Substitutions in a nanobody against a bacterial DUF86 protein

The target is a bacterial DUF86 domain-containing protein: MAKDPKLYADHLLEAIANIEEDIAGHDFDSFRSDRRAKQLVERNLEIISEASRRLPDRLKAKENEIEWKAIAGIGNILRHDYHDSHPVILWETCKKDLARLKAAVIRIRRELAREKSRDRDLSL

The starting binder is a nanobody (VHH) of 116 residues: QLQLVESGGGLVQAGGSMRLSCAASGSFHTNDMGWHRQAPGKQRELVAAIDHFVLSYDDSVKGRFTISRDNTKNTVYLQMNSLKVEDTAVYYCARKADGSDEYAYWGQGTQVTVSS

Predicted complex (target, then binder):
């Protein structure tokens, strides 16, 4: 039985909100030295990765400025040893990219809701 | 040491296609990489970029060029379709320094020549 893809959009948006809360009040220096904050961001980025794989490819294709393949594989990026750049990668992903990803997923969720409304209308 | 090695350039007729590759040393991530080009007598310009998970393109190539990457090979690509004579340039792969918006690391460049 197919799951409602809107649930995966909701999970993705919740993970973004959790990251925004987890880094609130940090600058890079305080984030870099905060093991718990880094771990929470990593966990939520993995949730984002999993949820993104469950979104419909046709809707992700409309959001072509987002590199969905890289998001789907984010755990591999996070675990690779890039000359000890790991805290910088986490921080810059949070500060530079999440706003655009959030906007793209909100548009996808809106389209999913429109499709569901059309399906209910047809079945009536 | 970061090394960026471009390949795939050459001569192609207008309307044709070509794929450029940029191999980065395996100890450097590809999150902040871009393709630049410099035509004779012109300033170097950014053509396409990966900024973490966001892809961007110069308006002159949008719809014709596609930037992509394969992180298992630590390689960034530029697929160039519907090539025009004005796309003739030396193409450079470049990477930003961590924490900077400026491209600090550059490859040697690969020549792309589009004949009419």
């Amino acid at each position: 039985m197919a799951k409602d893809p809107k649930l995966y959009a909701d999970h993705l948006l919740e993970a973004i909100a959790n990251i925004e809360e987890d880094i609130a009040g940090h600058d890079f220096d305080s984030f870099r030295s905060d093991r718990r904050a880094k771990q929470l961001v990593e966990r939520n980025l993995e949730i984002i990765s999993e949820a993104s794989r469950r979104l419909p490819d046709r809707l992700k294709a409309k959001e072509n400025e987002i590199e969905w393949k890289a998001i789907a594989g984010i755990g591999n990026i996070l675990r690779h040893d890039y000359h000890d750049s790991h805290p910088v990668i986490l921080w810059e992903t949070c500060k530079k990219d999440l706003a655009r990803l959030k906007a793209a997923v909100i548009r996808i969720r809106r389209e999913l809701a429109r499709e569901k409304s059309r399906d209910r209308d047809l079945s009536l | 040491q970061l090394q960026l090695v471009e390949s795939g350039g050459g001569l192609v007729q207008a309307g044709g296609s070509m794929r450029l590759s940029c191999a980065a040393s395996g100890s450097f991530h590809t999150n902040d990489m871009g393709w630049h080009r410099q035509a004779p007598g012109k300033q170097r310009e950014l053509v396409a970029a990966i900024d973490h998970f966001v892809l961007s393109y110069d308006d002159s190539v949008k719809g014709r060029f596609t930037i992509s990457r394969d992180n298992t090979k630590n390689t960034v690509y530029l697929q160039m379709n519907s090539l025009k004579v004005e796309d003739t340039a030396v193409y450079y792969c470049a990477r930003k320094a961590d924490g900077s918006d400026e491209y600090a690391y550059w490859g040697q460049g690969t020549q792309v020549t589009v004949s009419s």

The site on the target is mostly helical. It mixes hydrophobic residues, including F28, I71, V88, I89, L98 and L101, with the polar E92, T93, K96, D97 and R100, and it takes in a loop from N64 to E67. Numbering runs sequentially along each chain, with no antibody scheme applied. All structures and effects on binding described here are computed predictions, not laboratory measurements.

Each design is built on the best one so far, the incumbent, and compared with it. The starting nanobody holds that role first, although it cannot be placed on the target with confidence.

The first design, F28Y/F53Y, ranks worse. It adds a hydroxyl to an aromatic ring in each of the binder's CDR1 and CDR2 loops. With no reliable placement before or after, there are no contacts to explain the result.

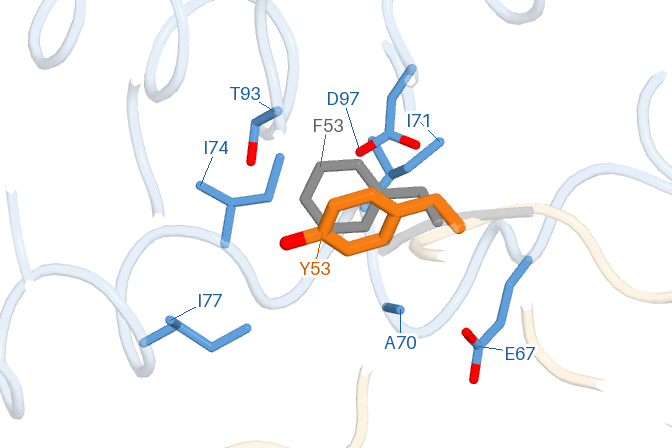
Binder substitution F53Y with target residues including E67, I71 and D97, showing the old side chain in gray, the new one in orange and the target's residues in blue. Here and below, any dashes link polar atoms that lie close in one sampled model; the text goes by what most predictions agree on, which may be fewer bonds.

With S27G/L55D, predicted affinity is lower. Glycine makes CDR1 more flexible, and aspartate replaces a hydrophobic CDR2 side chain with a charge. Either could be costly, but the binder's position remains uncertain.

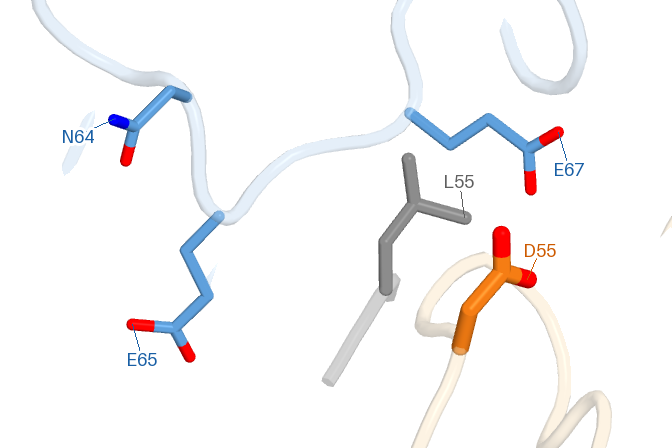
Binder substitution L55D with target residues N64, E65 and E67.

S27W/D101T also ranks worse. A bulky ring in CDR1 and the removal of a negative charge from CDR3 still leave the nanobody without a well-defined binding mode.

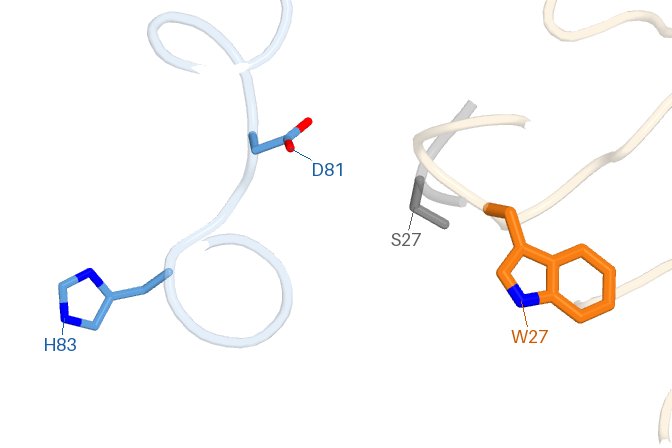
Binder substitution S27W with target residues D81 and H83.

F53N on its own is predicted to be damaging. It exchanges a CDR2 aromatic ring for a small polar amide. This suggests some value in the phenylalanine, though neither complex is dependable enough to show why.

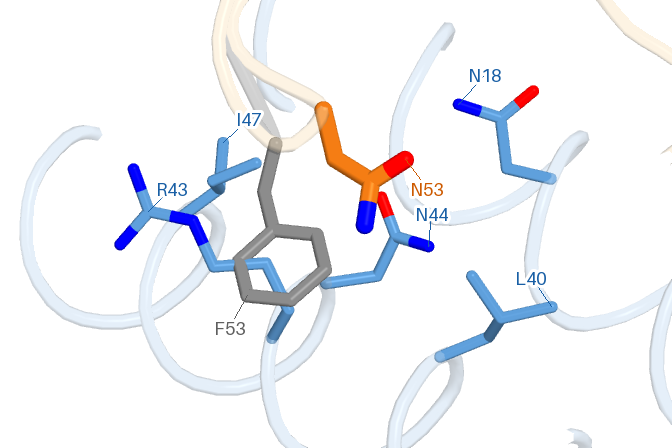
Binder substitution F53N with target residues including L40, R43 and N44, with the old binder laid onto the new pose.

One position along, V54N ranks worse than the incumbent. Asparagine is close to valine in size but far more polar. The placement is again unresolved, so the loss cannot be traced to a contact.

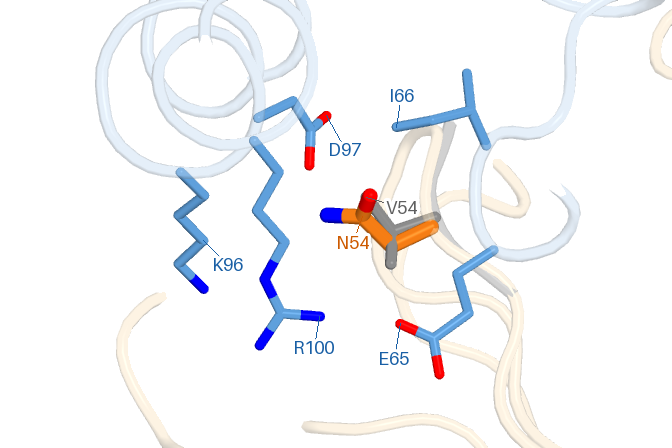
Binder substitution V54N with target residues including I66, D97 and R100.

F53W/L55I ranks worse. Both CDR2 positions stay hydrophobic, with a larger ring at 53 and different branching at 55, and the binder still has no settled position on the target.

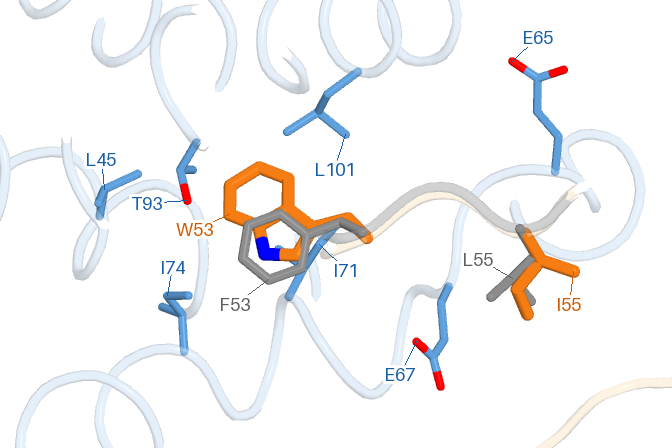
Binder substitutions F53W/L55I with target residues including E65, E67, I71 and L101.

For F28R/V54D, predicted affinity is lower. The substitutions turn hydrophobic residues in CDR1 and CDR2 into charged ones, which are expensive to bury without a partner. Whether that matters here is unclear, since no trustworthy complex emerges.

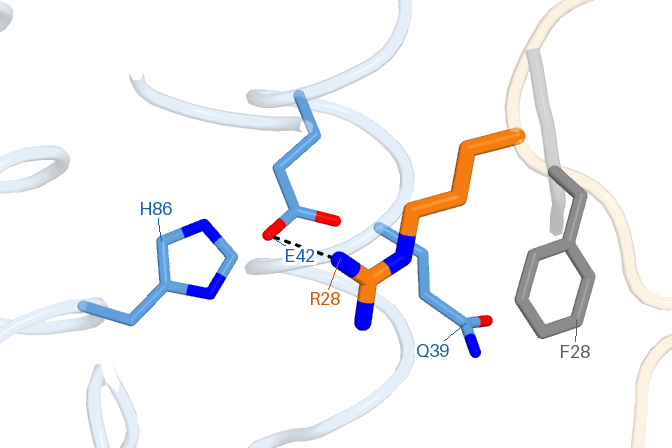
Binder substitution F28R with target residues Q39, E42 and H86, with the old binder laid onto the new pose.

H52L/G99L ranks far better and becomes the incumbent. The nanobody now has a defined interface. In CDR2, L52 rests against target I74, I77 and T93, and its backbone hydrogen bonds to target D97. In CDR3, L99 meets target F28, V88 and E92, with a backbone hydrogen bond to that glutamate. Added hydrophobic contact plausibly helps to seat the binder, but the two leucines arrive together, so neither can take sole credit.

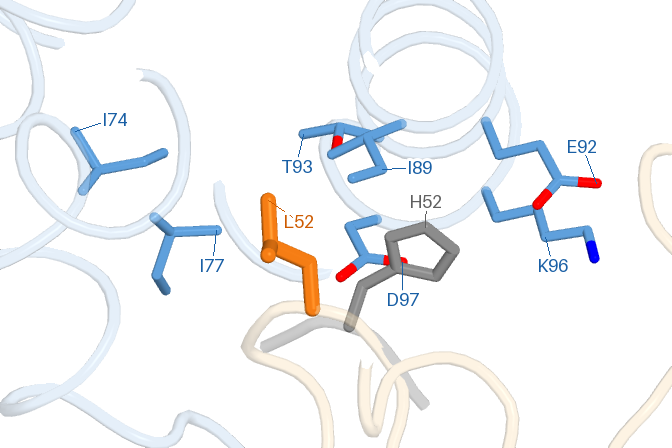
Binder substitution H52L with target residues including I74, I77, T93 and D97.

Against this incumbent, D98A/L99M ranks worse. In CDR3, binder D98 lies against target V88, whereas alanine only grazes target E92. Binder M99 keeps the leucine's contacts and also reaches target W91. The lost packing at 98 or methionine's greater flexibility may outweigh that addition.

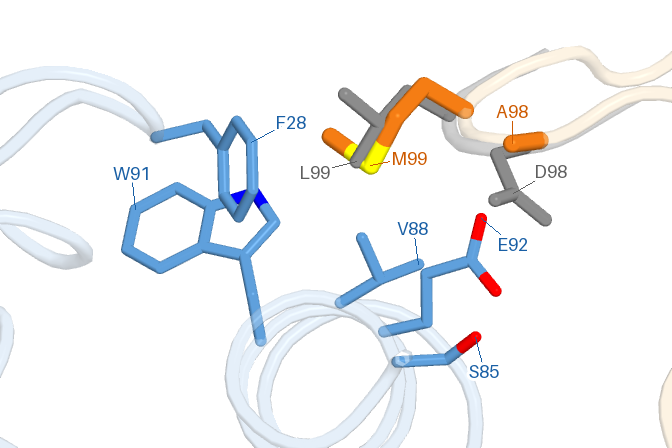
Binder substitutions D98A/L99M with target residues including F28, V88, W91 and E92.

I50V/F53L lowers predicted affinity. In CDR2, binder position 50 only brushes target E67 in either form. Binder F53, however, sits among target I71, I74, T93, D97 and L101, and leucine loses I74 and L101 while keeping the backbone hydrogen bonds. A less completely filled pocket may be the cause, though the two substitutions are not tested apart.

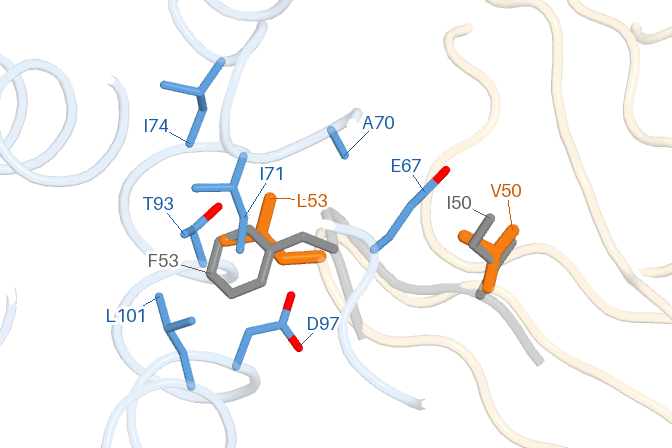
Binder substitutions I50V/F53L with target residues including E67, I71, I74 and L101.

S27F/F53R ranks far worse. In the incumbent, binder S27 hydrogen bonds to target H83 and binder F53 occupies its largely hydrophobic pocket, while the variant can no longer be placed reliably. Arginine's charge would suit that pocket poorly, although the substitution at 27 may contribute.

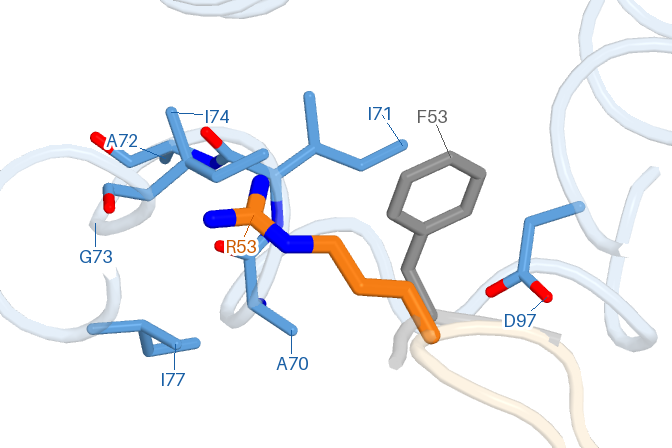
Binder substitution F53R with target residues including I71, I74 and D97, with the variant laid onto the earlier design's pose.

D32N is predicted to be advantageous and is carried forward. In CDR1, D32 forms a salt bridge with target K96 but also sits near the negative target E92. Asparagine gives up the bridge and hydrogen bonds to E92, which suggests that relieving the repulsion is worth more than the ion pair. Elsewhere, binder L55 gains contact with target E65, binder H29 leaves target Y82 and I89, and binder L52 leaves target I74.

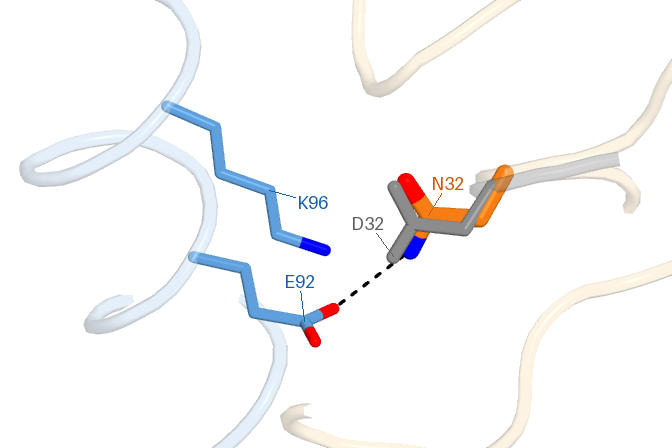
Binder substitution D32N with target residues E92 and K96.

D51R ranks worse. In CDR2, binder D51 sits near the like-charged target D97, and arginine replaces that arrangement with a salt bridge, adding packing and a hydrogen bond to the backbone of target K96. It also approaches the positive target R100, however, and backbone hydrogen bonds are lost from binder V54 to target D97 and from binder S100 to target K96. Those costs may exceed the local gain.

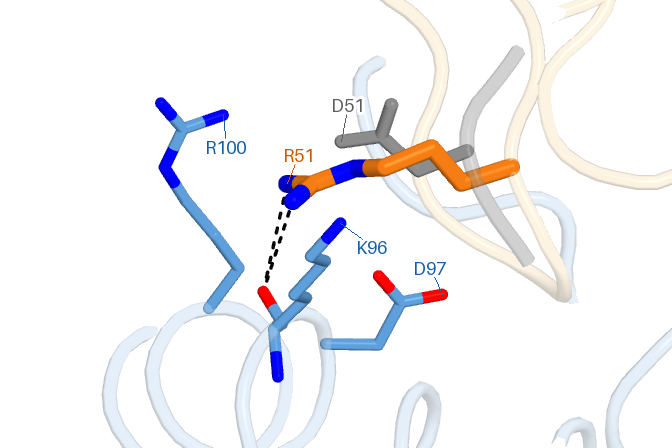
Binder substitution D51R with target residues K96, D97 and R100.

With F28S/L52H, predicted affinity is higher, and this design becomes the incumbent. Binder position 28 has no consistent target contact before or after. At 52, leucine's packing is limited to target T93, while the restored histidine fits against target I89, E92, T93 and D97 and hydrogen bonds to E92 and T93. The backbone bond to D97 stays. Histidine seems well matched to this partly polar spot, though an indirect effect of binder S28 cannot be excluded.

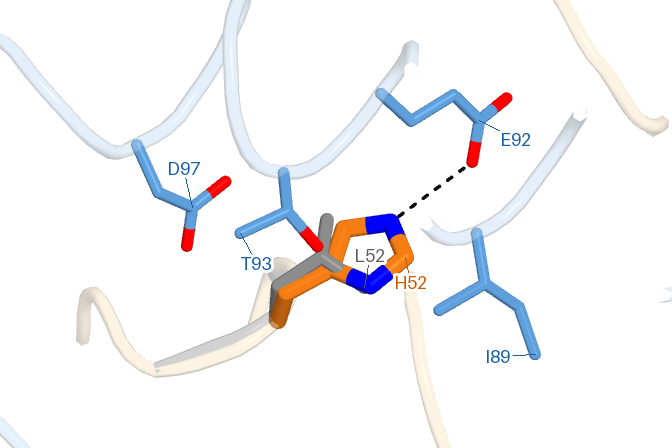
Binder substitution L52H with target residues I89, E92, T93 and D97.

F53W/V54Y is predicted to be severely damaging. Tryptophan keeps the phenylalanine's partners and adds target L45 and A70. Tyrosine gains a hydrogen bond to target E65 but loses valine's packing and backbone bond with target D97. Binder H52 also loses its contact with target I89 and its hydrogen bond to target T93. The larger rings may displace CDR2, and new CDR3 contacts, including a salt bridge from binder D101 to target K96, do not compensate.

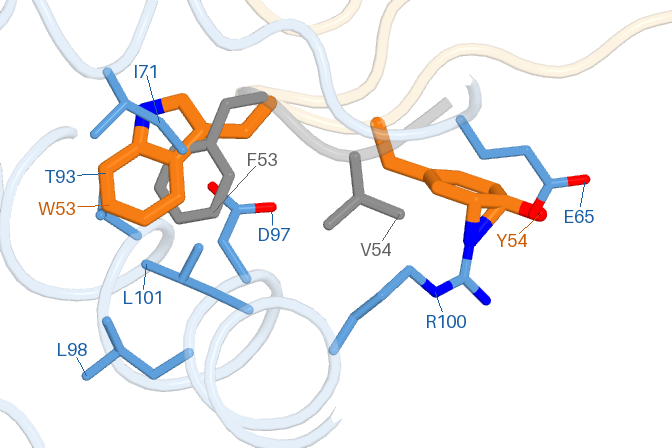
Binder substitutions F53W/V54Y with target residues including E65, I71, D97 and R100.

S100Y ranks far worse. The CDR3 serine makes only glancing contact with target E92 and K96, yet with tyrosine the binding mode becomes uncertain. There may simply be no room for a large ring here.

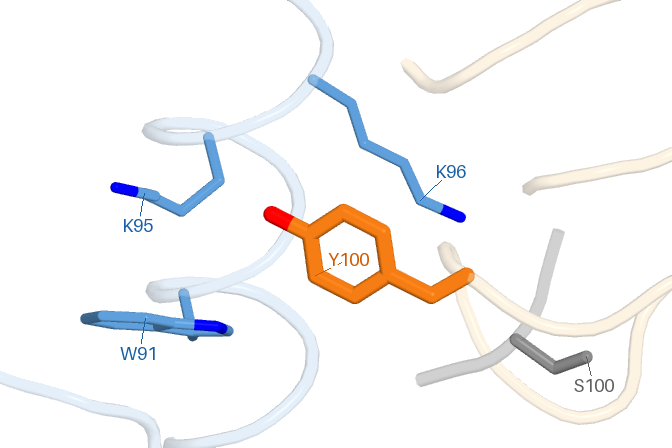
Binder substitution S100Y with target residues W91, K95 and K96, with the variant laid onto the earlier design's pose.

For D51E/F53L, predicted affinity is lower. Glutamate reaches a salt bridge with target R100 but remains near the negative target D97. Leucine trades target L98 and L101 for A70 and I74. Binder D101 gains a salt bridge to target K96, while binder H52 loses its hydrogen bond to target T93 and its packing against target D97. Added ion pairs again seem unable to offset a disturbed CDR2 fit.

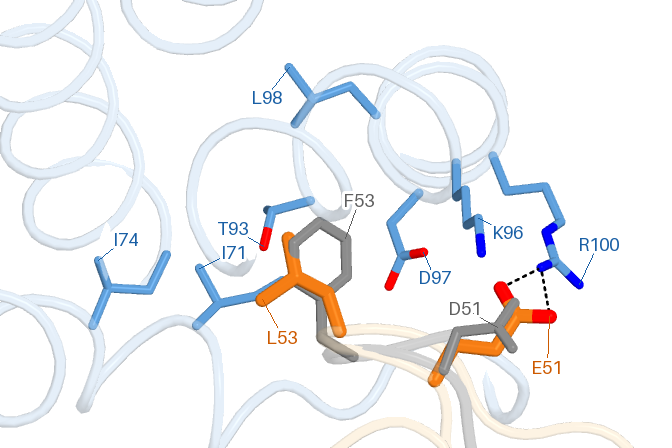
Binder substitutions D51E/F53L with target residues including I71, T93, D97 and R100.

The best design overall carries F28S/D32N/G99L, has a confidently predicted interface and ranks far better than the start: QLQLVESGGGLVQAGGSMRLSCAASGSSHTNNMGWHRQAPGKQRELVAAIDHFVLSYDDSVKGRFTISRDNTKNTVYLQMNSLKVEDTAVYYCARKADLSDEYAYWGQGTQVTVSS

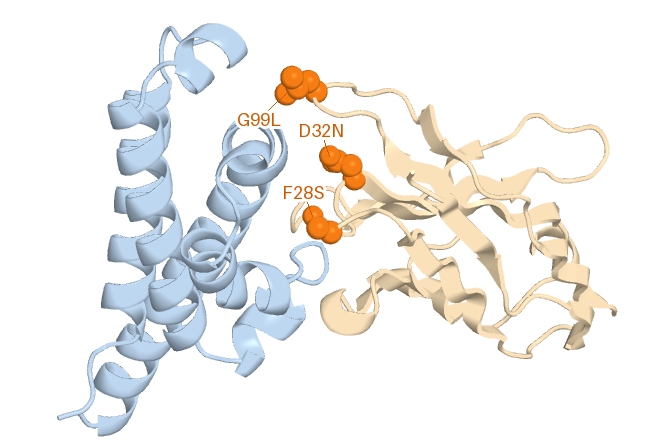
The whole final complex, with the target in pale blue, the binder in pale orange and the side chains that differ from the start as orange spheres.

The predictions favor a binder that engages this target mainly through CDR2. They prefer histidine at 52, bonding to target E92 and T93, phenylalanine at 53, filling the pocket by target I71, L98 and L101, and a compact valine at 54. The backbone of these residues bonds to target D97, while binder F53 and L55 pair with the target backbone at E67 and E65. Framework R69 adds a salt bridge to target E67. In the other loops, the predictions favor a neutral amide at binder 32 facing target E92, and leucine at binder 99 against target F28 and V88, with binder D98 alongside.

They disfavor a bulky ring at binder 100 and arginine at binder 51, and every design that replaces binder F53 or V54 ranks worse, though most carry a second substitution. On this surface, an extra salt bridge appears to be a poor trade for the packing and hydrogen bonds that hold CDR2 in place.